Scientist: The target is the ferrous iron transporter FeoA-like domain-containing protein from Sphingobacteriaceae: MTMRAISQNKSISHLKKGEVATITGYVSNEVPLKVYEMGLLPGVVFTVKQQLPFNGPICIGIEGNPNFVALRKTEADLILIESLS

The starting antibody Fv, with heavy (H:) and light (L:) chains each numbered sequentially, is: VH: QVQLQQSGPRLVRPSQTLSLTCAISGDSVSSSMVGWSWIRQSPSRGLEWLGRTYYKDGWKNDYAVSVKSRITVNPDTSRNQFTLQLNSVTPEDTALYYCARLSPPSPDGEGSPLTYWGQGTLVTVSS VL: QSALTQPASVSGSPGQSITISCTGTSSDIVLLDVVNWYQQHPDKAPKVLLYEVSQRPSGVSSRFSGSKSGNTASLTISGLQAEDQADYHCSSLSIELTTVFGGGTKLTVL

Colleague: Every structure and outcome here is computed, and none comes from measurement.

Scientist: Do L:V34L, L:L93E and L:S94T together compromise binding relative to the start?

Colleague: No, they're a predicted improvement, and this candidate becomes the reference. In CDR-L1, L:V34 contacts target L52 and P57, while leucine keeps only P57. In CDR-L3, L:E93 lies against target L52 as the leucine did, and neither L:S94 nor L:T94 makes lasting contact. Elsewhere, H:Y54 gains target P53, L:I95 gains target K49, and L:D33 eases off target A70. These contacts don't reveal which mutation helps.

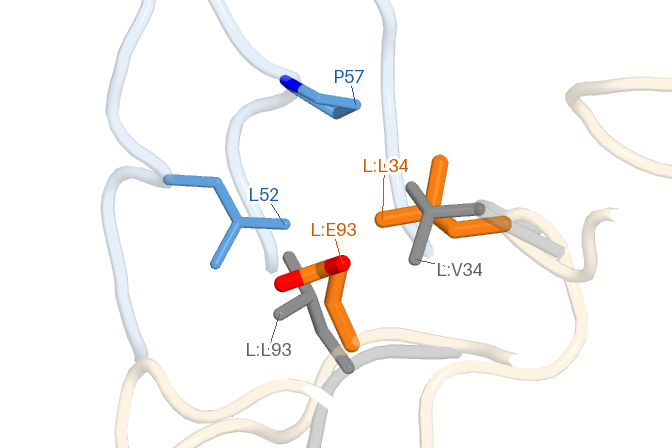
L:V34L and L:L93E beside target L52 and P57, with old side chains gray, new ones orange and target residues blue. Only one of the repeated predictions is pictured each time, with dashes for its possible hydrogen bonds; the text goes by what most predictions agree on, which may be fewer bonds.

Scientist: Say what L:L97Y does to the interaction with the target.

Colleague: It loosens the modelled interaction, so the reference stays. This CDR-L3 leucine rests on target Q50 and L52. Tyrosine keeps L52 but trades Q50 for P53 and F54, while H:R52 loses target F54. The larger ring may intrude where the heavy chain already holds the target's loop.

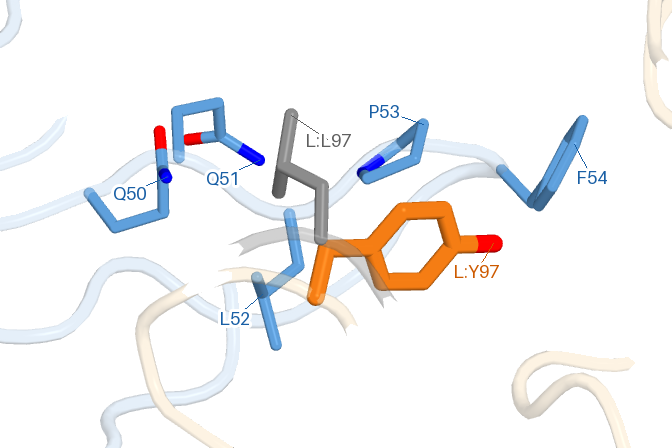
L:L97Y with target residues Q50 through F54.

Scientist: Can you tell me whether L:L31Y improves or worsens binding?

Colleague: Neither; the prediction looks neutral, and we keep leucine. From CDR-L1, it covers target L52, C59 and F68, and tyrosine swaps F68 for A70. The pose shifts: H:E110 gains a salt bridge to target R72, while H:P104 leaves target F54 and L:I95 leaves target K49. The gains and losses may cancel.

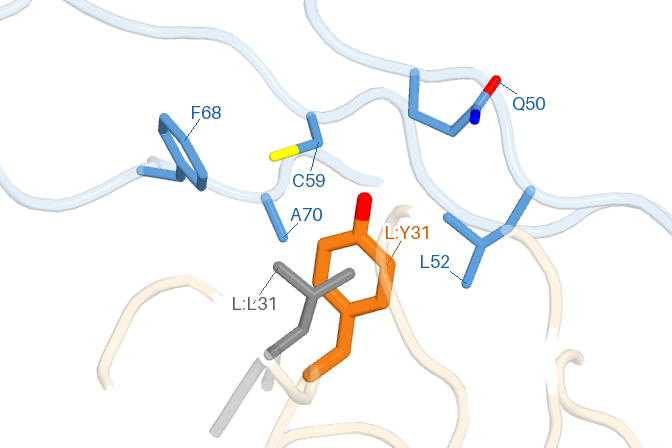
L:L31Y among target Q50, L52, C59, F68 and A70.

Scientist: Describe the predicted binding consequence of combining H:M33W, H:P104I and L:I95N.

Colleague: Decline. It's a large one, so the reference stands. There, H:M33 in CDR-H1 contacts target N55, and H:P104 in CDR-H3 contacts target F54. L:I95 in CDR-L3 sits against target K49, Q50, C59 and F68, with a backbone hydrogen bond to Q50. The candidate can't be placed reliably, so its contacts are unknown. Polar asparagine may suit that largely nonpolar patch poorly, but either heavy-chain mutation could also be responsible.

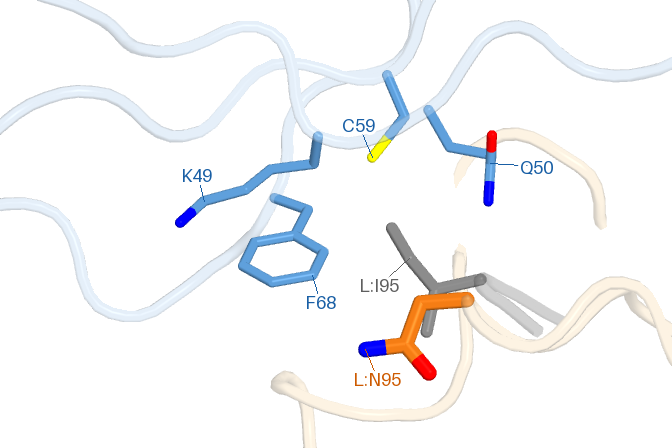
L:I95N with target K49, Q50, C59 and F68.

Scientist: Label the candidate with H:Y54D, L:L34A and L:I95L as gain, loss or neutral for binding.

Colleague: A predicted loss, so none is kept. In CDR-H2, H:Y54 covers target P53 and F54, whereas aspartate keeps only F54. L:A34 gives up target P57 and just grazes L52. L:L95 retains the backbone bond to target Q50 and packing against C59 and F68, but stops packing against K49 and Q50. New contacts from L:D33 to target A70 and L:E52 to target P57 apparently can't offset the thinner packing, though no single mutation can be blamed.

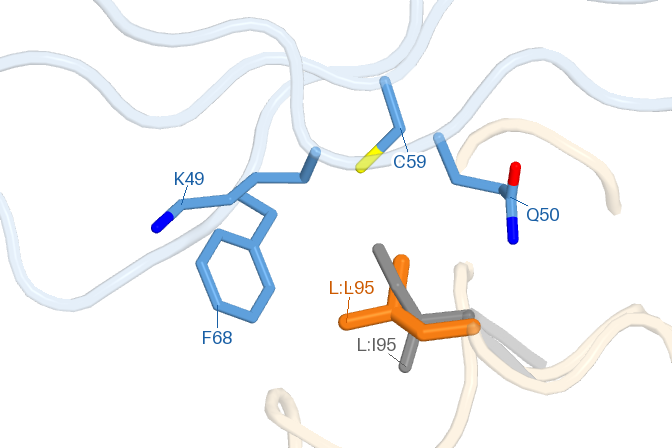
L:I95L with target K49, Q50, C59 and F68.

Scientist: Assume H:G35N, L:T94N and L:L97D are introduced. Is binding predicted to drop?

Colleague: Yes, sharply, and the reference is unchanged. Beforehand, H:G35 in CDR-H1 only brushes target F54, L:T94 has no stable contact, and L:L97 rests on target Q50 and L52. No trustworthy pose emerges afterward. Putting a charge beside target L52 could be costly, but that effect isn't separated from those of the asparagines.

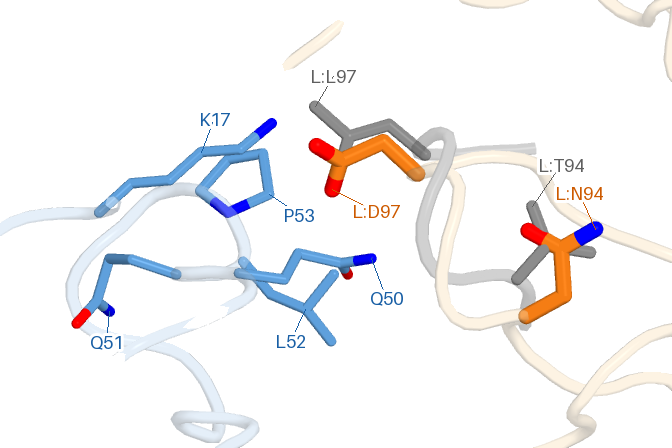
L:L97D and L:T94N with target K17 and Q50 through P53.

Scientist: Do H:Y54I, L:L31V and L:L97Y compromise binding relative to the reference?

Colleague: Yes, severely in the prediction, so they're set aside. They replace H:Y54 against target P53 and F54, L:L31 against target L52, C59 and F68, and L:L97 against target Q50 and L52. The new pose is too uncertain to read. L:L97Y is already unfavorable alone, and the smaller side chains at the other sites may remove further packing.

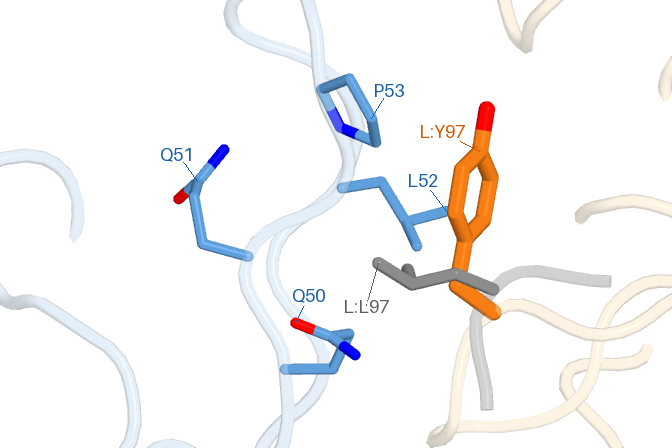
L:L97Y with target Q50, Q51, L52 and P53.

Scientist: What does L:D33Y do to the interaction?

Colleague: Nothing notable; the computed interaction holds, and aspartate stays. This CDR-L1 residue only skims target A70, and tyrosine only skims target M38 and A70. An aromatic ring probably adds little unless it settles firmly against a surface.

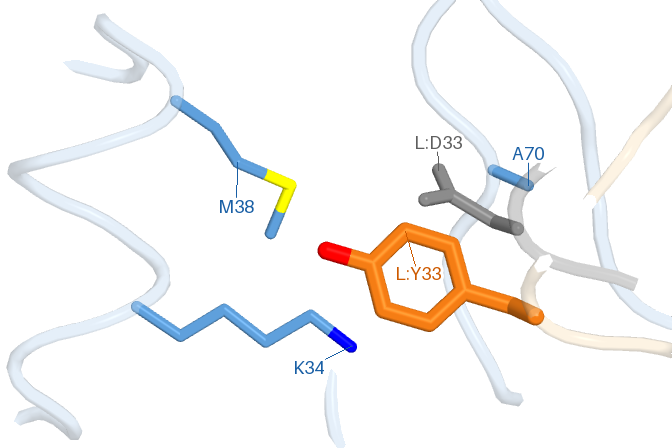
L:D33Y near target K34, M38 and A70.

Scientist: Can you tell me whether H:Y54V improves or worsens binding?

Colleague: It's predicted to worsen it, so we keep tyrosine. Valine still touches target F54 but no longer P53, and H:R52 also loses target F54. Aromatic rings often stack well on proline, and a short, branched side chain probably can't span this part of the loop. That fits the same loss of P53 in the earlier candidate carrying aspartate here.

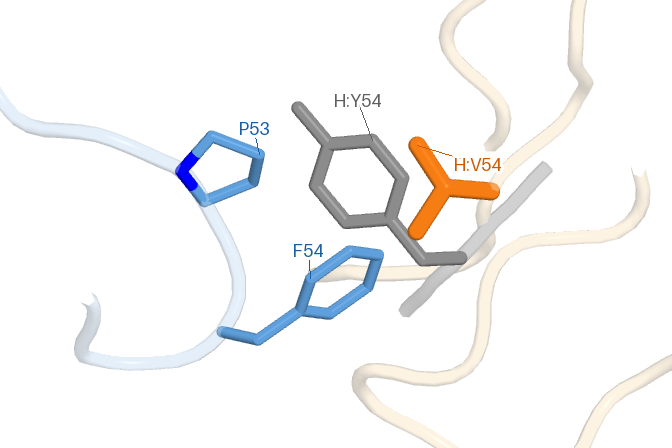
H:Y54V beside target P53 and F54.

Scientist: Give me a verdict on the predicted effect of H:L102T on binding.

Colleague: Improvement. This candidate becomes the reference. The CDR-H3 leucine makes only glancing contact with target F54, whereas threonine sits against the ring. The smaller residue may let the loops fit more closely, so here fit seems to matter more than hydrophobicity.

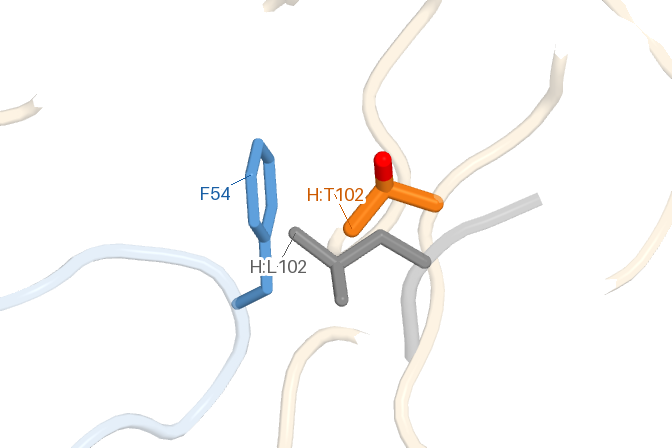
H:L102T beside target F54.

Scientist: Is H:G35Y a gain, a loss or neutral for binding?

Colleague: A loss, as modelled, and glycine remains. Glycine hardly reaches target F54, while tyrosine contacts both P53 and F54. H:K56 also gains target F54, and L:D33 gains target A70. However, H:R52 and H:T102 lose target F54, and H:M33 loses target N55. Glycine probably leaves room that the target's loop needs to reach those partners.

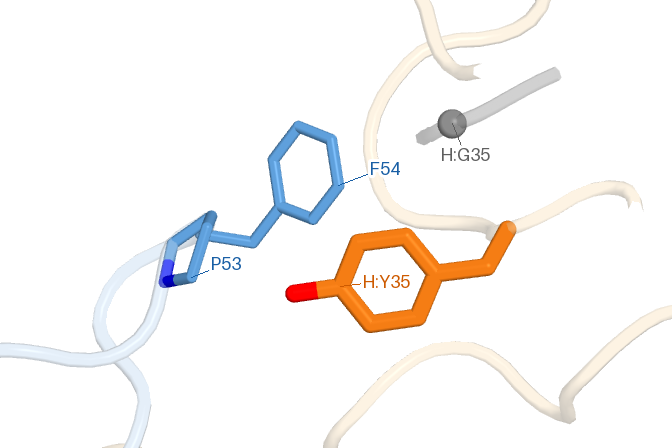
H:G35Y beside target P53 and F54.

Scientist: Suppose L:L34F is introduced. Is binding predicted to drop?

Colleague: No, it's predicted to rise, making this the new reference. Leucine contacts target P57, and phenylalanine keeps that while reaching target R72. A flat ring suits both proline and the long side chain of arginine. Its neighbors may contribute too: L:L31 adds target P57 and A70, and L:D33 forms a salt bridge with target K34.

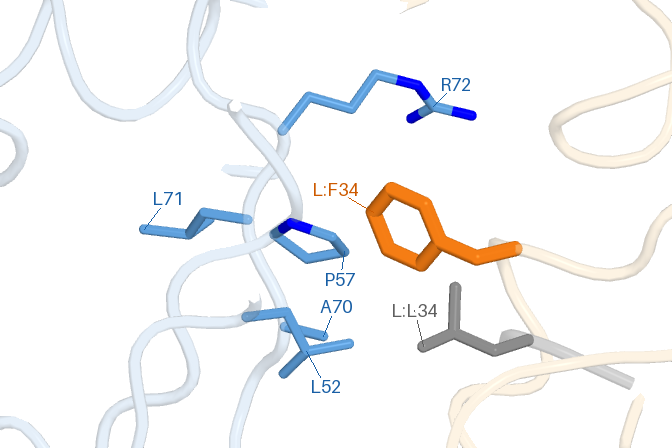
L:L34F among target L52, P57, A70, L71 and R72.

Scientist: Does H:G109S compromise binding relative to that reference?

Colleague: No, it's predicted to match it, and isn't carried forward. The CDR-H3 glycine has no persistent target contact, while serine brings a backbone hydrogen bond with target N55. Meanwhile, L:L31 loses target P57, and the bridge from L:D33 to target K34 disappears, which may offset the new bond.

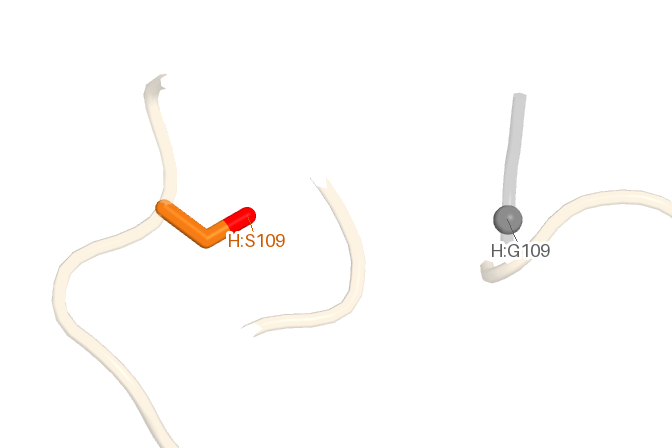
H:G109S, with the old binder laid onto the new pose and no target residue near enough to draw.

Scientist: Say what H:M33T does to the interaction.

Colleague: It loosens the predicted interaction, so methionine stays. In this reference, H:M33 lies against target F54 and N55, whereas threonine merely brushes F54. The length and flexibility of methionine probably let it follow a surface that threonine can't reach.

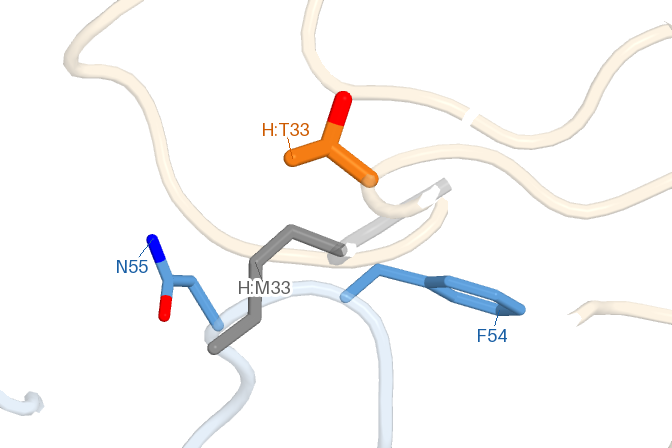
H:M33T beside target F54 and N55.

Scientist: Does L:E93M improve or worsen binding?

Colleague: It worsens computed binding, and we keep glutamate. Both side chains contact target L52, and methionine adds P53, but L:L31 loses target P57 and A70. The extra contact may come at the cost of how CDR-L1 sits. Glutamate shows no salt bridge to the target, so the contacts don't establish a role for its charge.

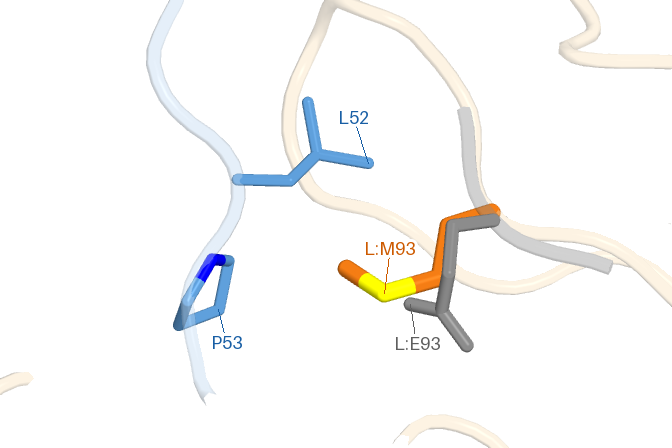
L:E93M beside target L52 and P53.

Scientist: What is the expected binding consequence of H:M33S?

Colleague: Decline. The reference holds. Serine only grazes target F54 and N55, where methionine packs against both, and L:L31 again loses target P57 and A70. Together with threonine, this suggests that a short polar side chain leaves too much of this site unfilled.

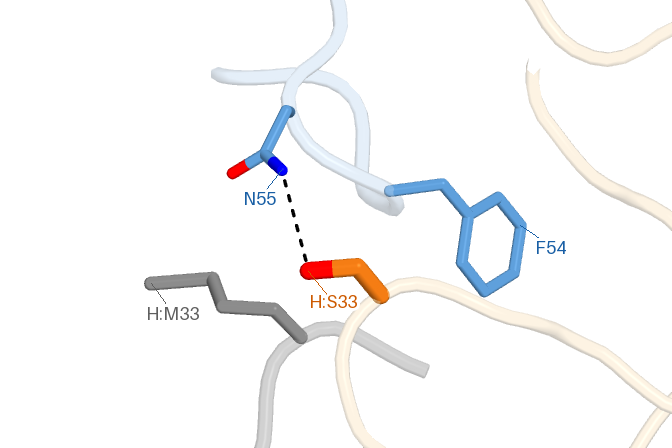
H:M33S beside target F54 and N55.

Scientist: Label the combination of L:S27P, L:L31W and L:E52W as gain, loss or neutral.

Colleague: A loss in predicted binding, so none is adopted. In CDR-L1, proline removes the faint contact of L:S27 with target F68. L:W31 keeps target L52, P57 and C59 but gives up F68 and A70. In CDR-L2, L:W52 lies against target P57 and R72, replacing glutamate's salt bridge to R72. H:P105 gains target F54 and N55. Losing the charge pair and some of leucine's coverage may outweigh the new packing, but the mutations aren't separated.

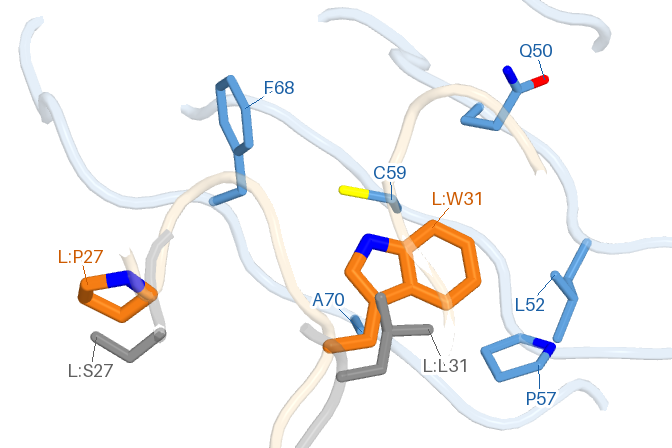
L:L31W and L:S27P with target Q50, L52, P57, C59, F68 and A70.

Scientist: Which candidate ranks best overall?

Colleague: The one carrying H:L102T, L:V34F, L:L93E and L:S94T relative to the start. It's predicted to bind far better than the starting design, and its interface is modelled with confidence. Its sequence is: VH: QVQLQQSGPRLVRPSQTLSLTCAISGDSVSSSMVGWSWIRQSPSRGLEWLGRTYYKDGWKNDYAVSVKSRITVNPDTSRNQFTLQLNSVTPEDTALYYCARTSPPSPDGEGSPLTYWGQGTLVTVSS VL: QSALTQPASVSGSPGQSITISCTGTSSDIVLLDFVNWYQQHPDKAPKVLLYEVSQRPSGVSSRFSGSKSGNTASLTISGLQAEDQADYHCSSETIELTTVFGGGTKLTVL

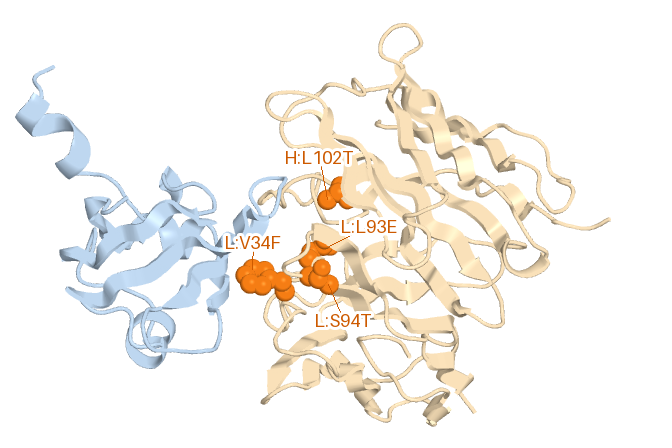
The whole final complex, with the target pale blue, the binder pale orange and side chains that differ from the start as orange spheres.

Scientist: What does this target want from a binder?

Colleague: The predictions favor a close, uncrowded fit around the target's loop from P53 to N55. H:M33, H:R52, H:Y54, H:T102 and H:P104 all meet target F54. Single mutations support a long, flexible side chain at H:33, an aromatic ring at H:54, compact threonine at H:102 and the space left by H:G35.

On the light chain, they favor an aromatic ring at L:34 against target P57 and R72, and glutamate over methionine at L:93. Aliphatic L:L31, L:I95 and L:L97 between them cover target Q50, L52, C59 and F68, with a backbone hydrogen bond from L:I95 to Q50. Acidic L:E52 and L:D33 pair with target R72 and K34. Support for those charges and for L:I95 is less direct, since no single mutation isolates their interactions.

The predictions argue against short side chains at H:33 and H:54, and against tyrosine at H:35 or L:97. Above all, they discourage adding a contact that pushes neighboring binder residues off the target.